A minibinder against a MarR family regulator

A proline in one of the target's loops lay against a tryptophan, a phenylalanine and another proline, all supplied by the binder. The target was a DNA-binding transcriptional regulator of the MarR family, and its partner was a 71-residue minibinder. Every structure and change in binding described here came from a model's assessment of the interface, and none was measured.

The target sequence was: MSNAAAFAATLQVRDTCLCLHAQRAARALARRFDEAFRPLGITSGQYSLLHSLNRPAPPTLGQVAEVLAMDRSTVTANLKPLERRGLAAVAVDPDDRRGRRAALTDAGRNLLARATPIWVEEHARVEQELKADPERLRDDLRRLGRSAAPTPG

The starting binder was: MDIKKLTYEQGLKVAKAIVEKAKGNPEASERLGSILKDFINPPDEDEKKKDKWARFYVRVLKNTARKLLGQ

A model of the two together, with the target as the first chain:
Amino acid sequence: MSNAAAFAATLQVRDTCLCLHAQRAARALARRFDEAFRPLGITSGQYSLLHSLNRPAPPTLGQVAEVLAMDRSTVTANLKPLERRGLAAVAVDPDDRRGRRAALTDAGRNLLARATPIWVEEHARVEQELKADPERLRDDLRRLGRSAAPTPG
Amino acid sequence: MDIKKLTYEQGLKVAKAIVEKAKGNPEASERLGSILKDFINPPDEDEKKKDKWARFYVRVLKNTARKLLGQ
Repeated sequence: MSNAAAFAATLQVRDTCLCLHAQRAARALARRFDEAFRPLGITSGQYSLLHSLNRPAPPTLGQVAEVLAMDRSTVTANLKPLERRGLAAVAVDPDDRRGRRAALTDAGRNLLARATPIWVEEHARVEQELKADPERLRDDLRRLGRSAAPTPG
Repeated sequence: MDIKKLTYEQGLKVAKAIVEKAKGNPEASERLGSILKDFINPPDEDEKKKDKWARFYVRVLKNTARKLLGQ
């Protein structure tokens, strides 16, 4: 392959690769919401993690990992700063001694309540600036997410 | 006490004792008191699960008290 042909291939990847474009969009959105949540001292990732705990019953760490599409070990590591701040509490699962469940604390619920209007305002701006149908975008992203990894078994 | 076999009534006594130990520490009293509230109002009303959630929340209370009271 000539140097000119290799460079043309690079330009095609830059322009068309869905993985590259999705990662760039995710990073840009994360930075945007990190800034919006700065007054609360949480990141966009911490906001999502706290919401994953806001269930009728405390979820297992496996359930949290599944919802967030994260490894179990990453969930465990990311819960530690939330525990230190008193926003979440983790204890052994009474149904399975080898597992753990995470409960949202009252402080965590109050923080989510303070974060909600910030998220609502900023998310509305994102959708307005998109200048496209956000429901179609959500559907396409869901389809990409379902086909991206083999399920266990 | 073996938390794995704890009943709701036994758990309530343990939970109240843990919260009582936090008197004199405003931060610990507030956080443990909030957890006691969750203990009393468990996430579902299924009587078969009442003891189960009591065991979970007693464990949460013990872990939180250890962190906040240095025990």

That proline was target P58. Binder helix 3 ran past it and across target strand residues A89, A91, R101 and A103. Around this patch, binder D38, K52 and K67 formed salt bridges with target R109, D95 and E83, respectively. Each mutant was made from the running best, initially the starting binder.

1. The first mutant was K4S/F56L. Binder K4, in a loop, sat near the like charge of target R97, while F56, in helix 3, rested against target P58, A91, P94, R101 and A103. Predicted binding was reduced. The model could not place the mutant reliably; losing the aromatic ring was a plausible cause, although the two substitutions were not separated.

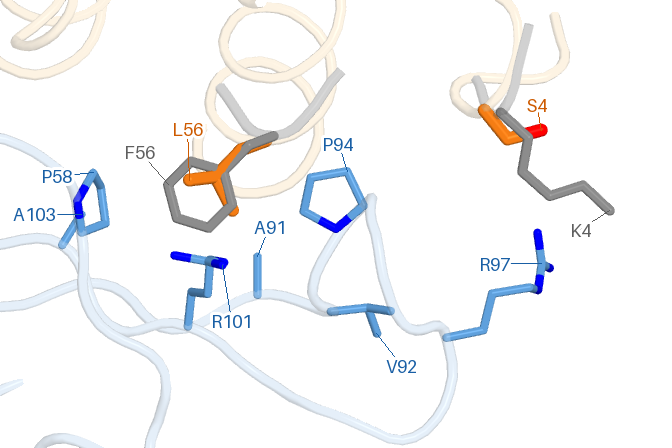
F56L and K4S, with old side chains in gray, new ones in orange, and target residues including P58, A91, P94 and R97 in blue. Throughout, dashed lines are the polar contacts of just the one model drawn; the text follows the consensus of the predictions, so the two can differ.

2. K67R changed the helix 3 lysine that paired with target E83. It was predicted to be damaging, and no dependable complex emerged. Since the positive charge was retained, the length or shape of the side chain may have mattered.

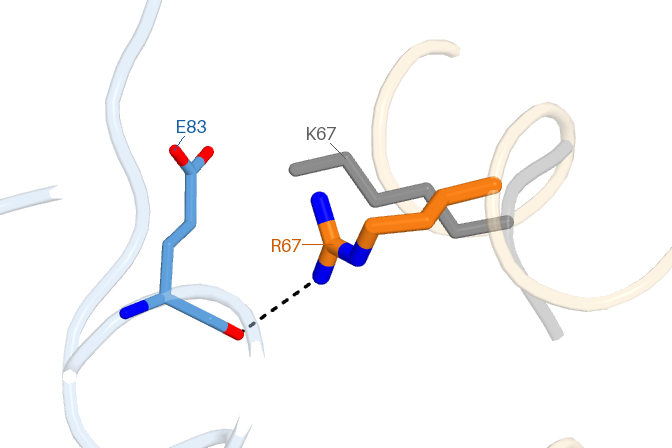
K67R beside target E83.

3. In R31F/D44E, binder R31 of helix 2 had only grazed target R85 and G86, and loop residue D44 had no consistent partner. Predicted binding was reduced, and the binder's position became uncertain. Such sparse original contacts did not explain the loss.

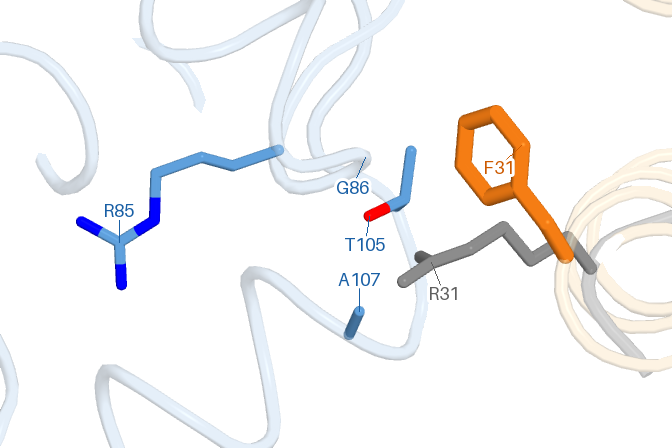
R31F with target R85, G86, T105 and A107.

4. F56V altered only the phenylalanine lying between target P58 and P94. The substitution was predicted to be damaging. No new contacts could be trusted, but valine, being short and less suited to a helix, probably could not cover the surface that the ring had covered.

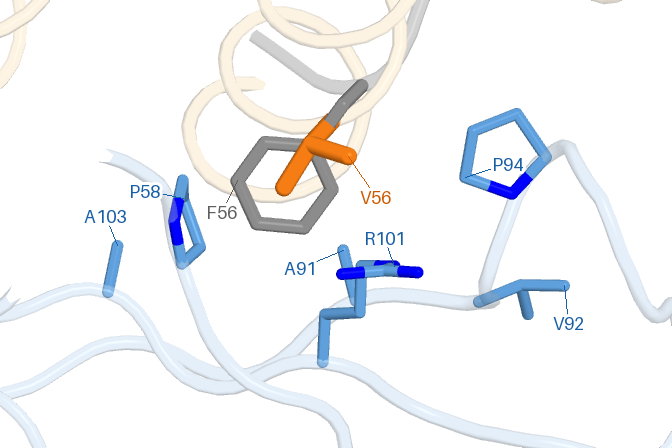
F56V among target P58, A91, P94, R101 and A103.

5. S34D/N63Y replaced two lightly engaged residues: S34 in helix 2 brushed target D106 and R109, and N63 in helix 3 brushed target V90 and A91. Together they reduced predicted binding. With no clear docking arrangement, either could have been responsible.

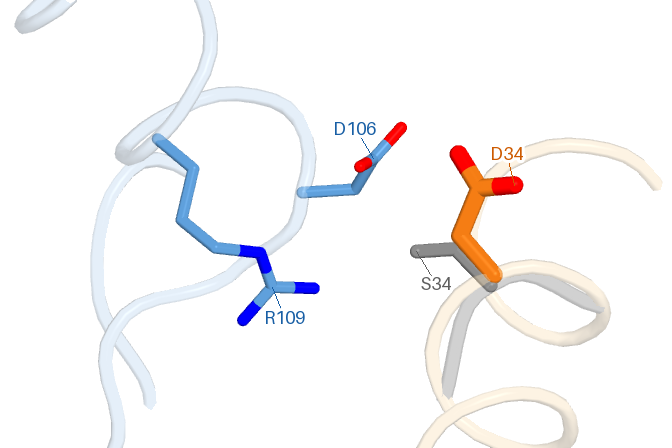
S34D, laid onto the earlier design's pose, near target D106 and R109.

6. S34D then came alone, at the same serine beside target D106 and R109. Predicted binding was reduced, so this substitution was harmful even without N63Y. The complex was poorly defined, but the position may have had little room for anything larger or more charged than serine.

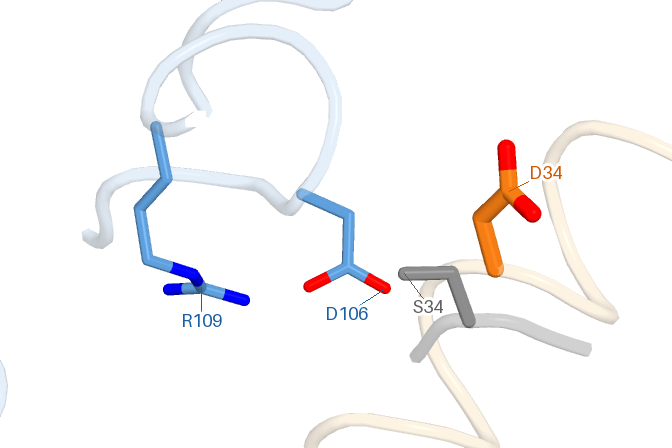
S34D with target D106 and R109.

7. S34K/F56I put a positive charge at that serine and an isoleucine in place of the ring against target P58 and P94. The pair was predicted to be damaging and gave no settled placement. This fitted a preference for both original residues without distinguishing their contributions.

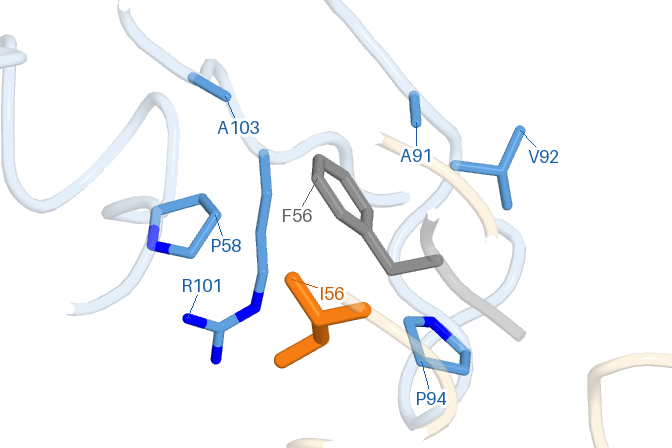
F56I among target P58, A91, P94, R101 and A103.

8. F56W/R59S enlarged the same ring and shortened the helix 3 arginine that leaned on target A91. Predicted binding was reduced, leaving the starting binder as the running best. Tryptophan may have been too bulky for the patch, though the model offered no reliable geometry to confirm it.

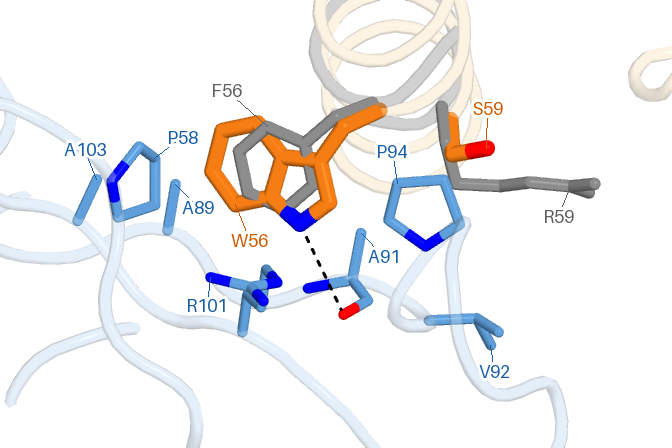
F56W and R59S with target P58, A89, A91, P94 and R101.

9. R59E reversed the charge of that arginine over target A91. Predicted binding was improved, and the mutant became the running best. Glutamate lay against A91 just as arginine had, so this contact did not explain the gain. Removing a positive charge at this spot, opposite an arginine-rich site, may have helped.

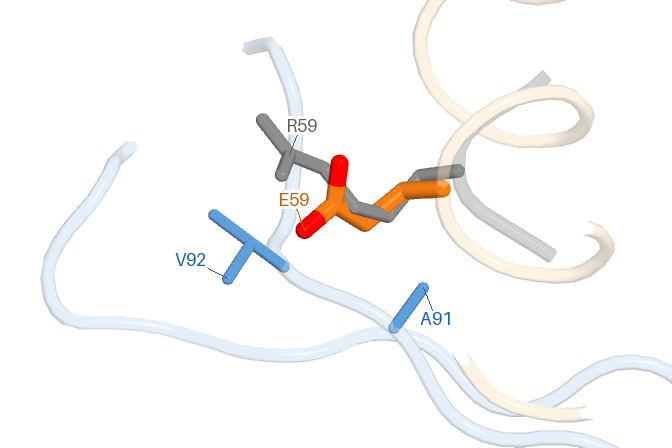
R59E beside target A91 and V92.

10. With R59E carried forward, K4A/Y57K changed the lysine near target R97 and a helix 3 tyrosine that skimmed target P58 and A103. The combination was predicted to be severely damaging. No credible complex formed in the model; a charge at position 57 might have disturbed the nonpolar contact or the binder's own packing.

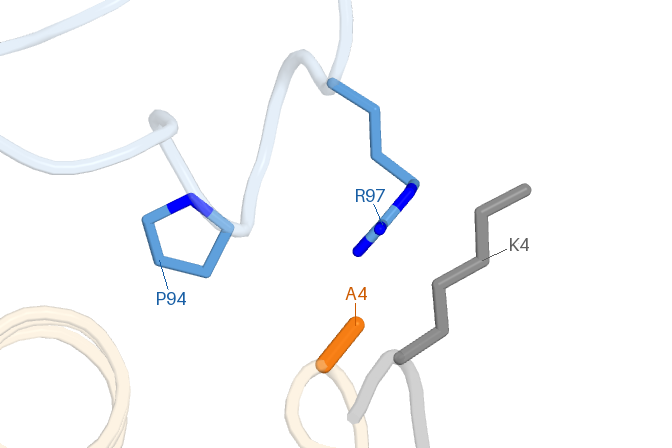
K4A with target P94 and R97.

11. Next came D44I/R66K. In the running best, the backbone of binder D44 was hydrogen-bonded to the backbone of target P56, while R66 in helix 3 had no lasting target contact. Predicted binding was greatly reduced, and the docking was unresolved. The loop substitution seemed the likelier cause, given its position at the interface.

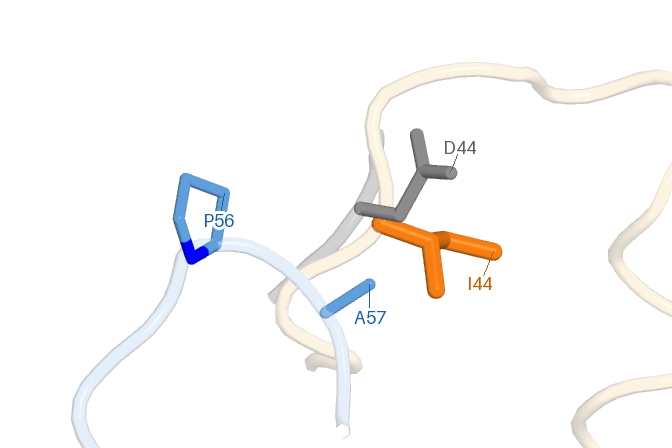
D44I beside target P56 and A57.

12. K4E reversed the charge of the binder lysine near target R97. It was predicted to be damaging, and the model lost confidence in the arrangement. Simple electrostatics would have suggested a gain, so the contacts did not account for this result.

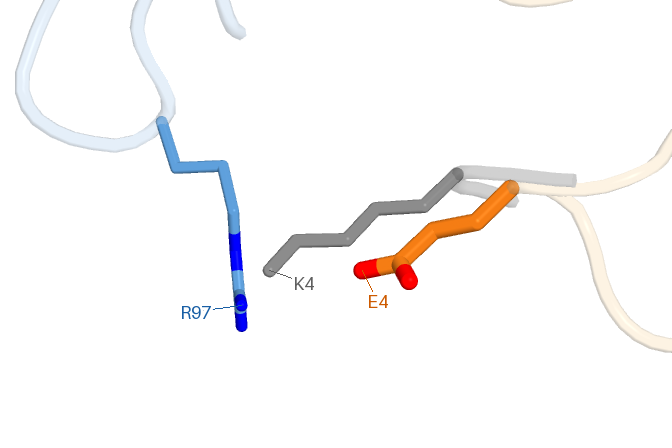
K4E near target R97.

13. In R31W/K52G, binder R31 had lightly met target E83, R84 and G86, while K52 in helix 3 had lain along target P94 and formed a salt bridge with D95. Predicted binding was sharply reduced, with no trustworthy placement. Glycine could make no such bridge and may have loosened the helix, but the bulky tryptophan could also have contributed.

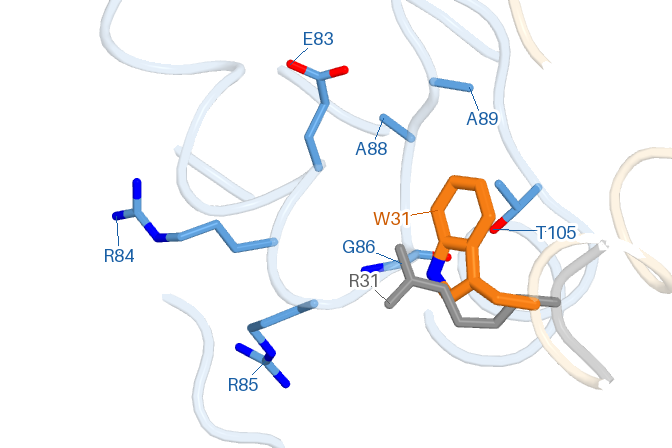
R31W with target E83, R84, R85 and G86.

14. D44I was then made alone, at the aspartate whose backbone bonded to target P56. Predicted binding was greatly reduced, showing that R66K was not needed for such a loss. The new contacts were uncertain. Because the original bond used only backbone atoms, aspartate may have acted indirectly, by shaping the binder's loop.

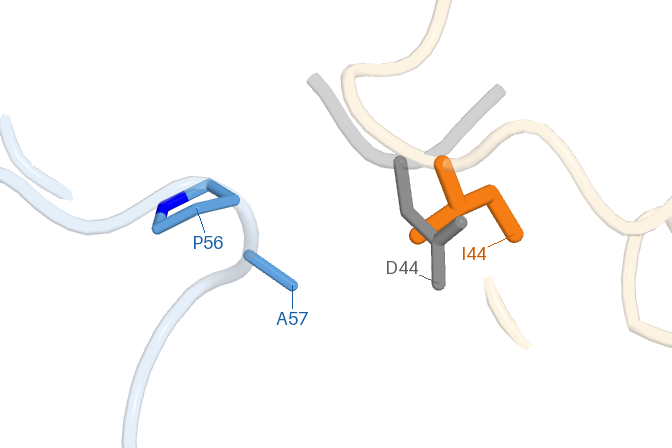
D44I with target P56 and A57.

15. D44L/K67S placed leucine in that loop beside target P56 and removed the lysine paired with target E83. This was predicted to be highly damaging. The binder found no convincing position, perhaps through a distorted loop, the missing salt bridge, or both.

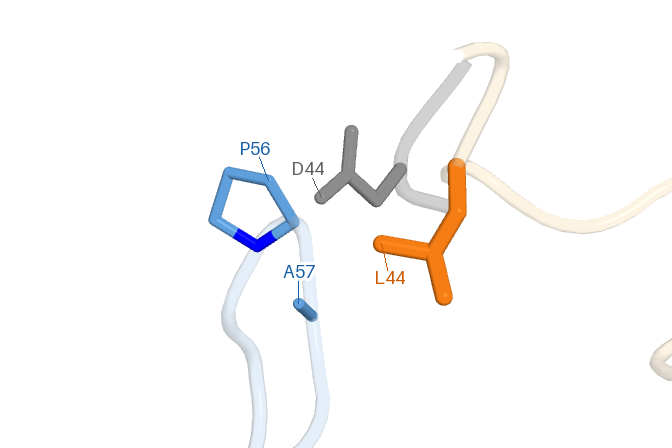
D44L beside target P56 and A57.

16. D38S/V60A shortened two side chains: D38 in helix 2, which paired with target R109, and V60 in helix 3, which rested on target A89. Predicted binding was greatly improved, and both joined R59E in the running best. S38 hydrogen-bonded to the backbone of target L104 and D106, lay against T105 and reached R109 with a hydrogen bond. A60 only grazed the target strand. Elsewhere, binder R31 settled against target R84 and G86, bonding to the R84 backbone, and binder K52 was no longer close to target R101. The smaller residues probably let helix 2 sit more snugly, although neither was tested alone.

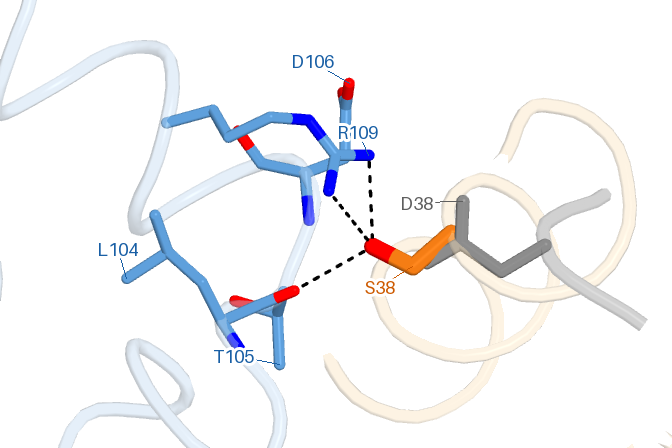
D38S with target L104, T105, D106 and R109.

17. I35V/Y57F trimmed a carbon from I35, which lay in helix 2 against target A89, and the hydroxyl from Y57, now resting on target A103. Predicted binding was steeply reduced, and no reliable interface remained. One or both groups may have been needed for a close fit, either against the target or within the binder.

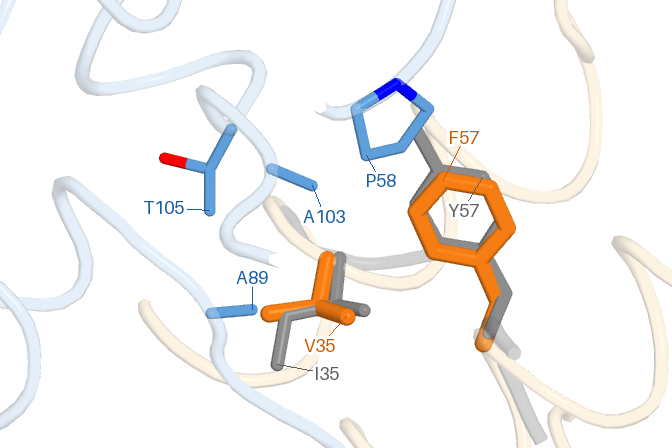
I35V and Y57F with target P58, A89, A103 and T105.

18. R31Q/E59S removed two charges. Binder R31 had bonded to the backbone of target E83 and R84 and touched R84 and G86, while E59 had lain against target A91 and V92. The pair was predicted to be advantageous and became the running best. Q31 kept the R84 backbone bond and the G86 contact, whereas S59 scarcely reached the target. Glutamine apparently sufficed at position 31, and the earlier gain at 59 may have owed more to losing arginine than to acquiring glutamate.

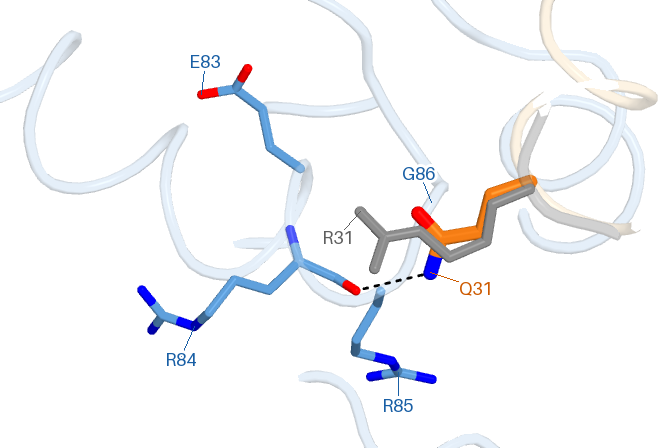
R31Q with target E83, R84, R85 and G86.

19. D44F/K67H replaced the loop aspartate, now resting against target P56, and the lysine bridging to target E83. The mutant was predicted to be strongly damaging and could not be docked with confidence. Phenylalanine may have upset the loop, and histidine, shorter and mostly neutral, was probably a poor partner for E83.

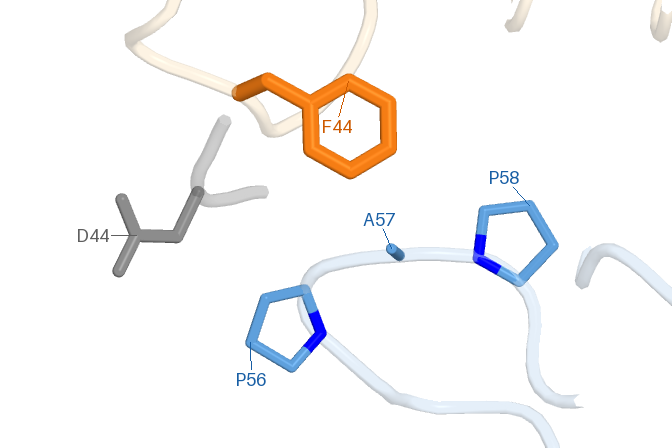
D44F beside target P56, A57 and P58.

The best design overall was mutant 18, which carried R31Q/D38S/R59S/V60A relative to the start. Its predicted binding was greatly improved over the starting binder's, and its interface was modelled with confidence.

Its sequence was: MDIKKLTYEQGLKVAKAIVEKAKGNPEASEQLGSILKSFINPPDEDEKKKDKWARFYVSALKNTARKLLGQ

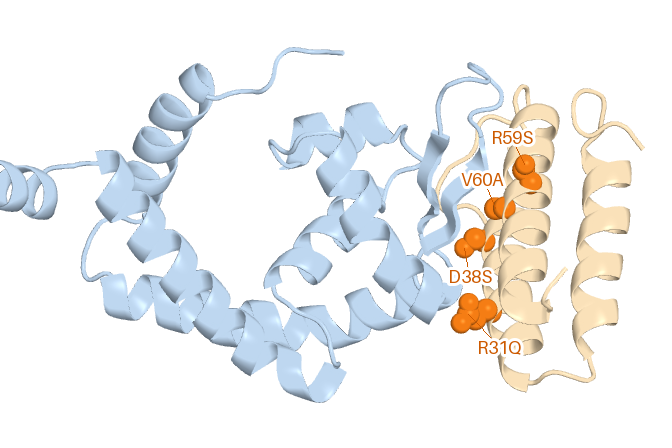
The whole final complex, with the target in pale blue, the binder in pale orange, and side chains that differ from the start as orange spheres.

What, then, did this target want from a binder? The predictions favored an aromatic face on helix 3, with W53, F56 and Y57 covering the patch around target P58, P94, R101 and A103. Every mutant that replaced F56 fared worse, although only valine was tested alone, and W53 was never varied. Binder lysines K52 and K67 flanked this face, pairing with target D95 and E83, while binder N63 bonded to the backbone of target V90.

On helix 2, the predictions favored neutral polar side chains able to reach the target's backbone: glutamine at 31 for target R84, and serines at 34 and 38 for the stretch from target L104 to A107. Between them, binder I35 covered target A89. Back on helix 3, the favored design had small residues at 59 and 60, facing the target strand.

The predictions argued against replacing binder D44, especially with a hydrophobic residue, against a charge at 34, and against trimming I35 and Y57 together. They also discouraged reasoning from charge alone. K67R kept its charge and K4E offered a complementary one, yet both reduced predicted binding, whereas the largest gain came from a mutant that gave up a salt bridge and made hydrogen bonds to the target's backbone.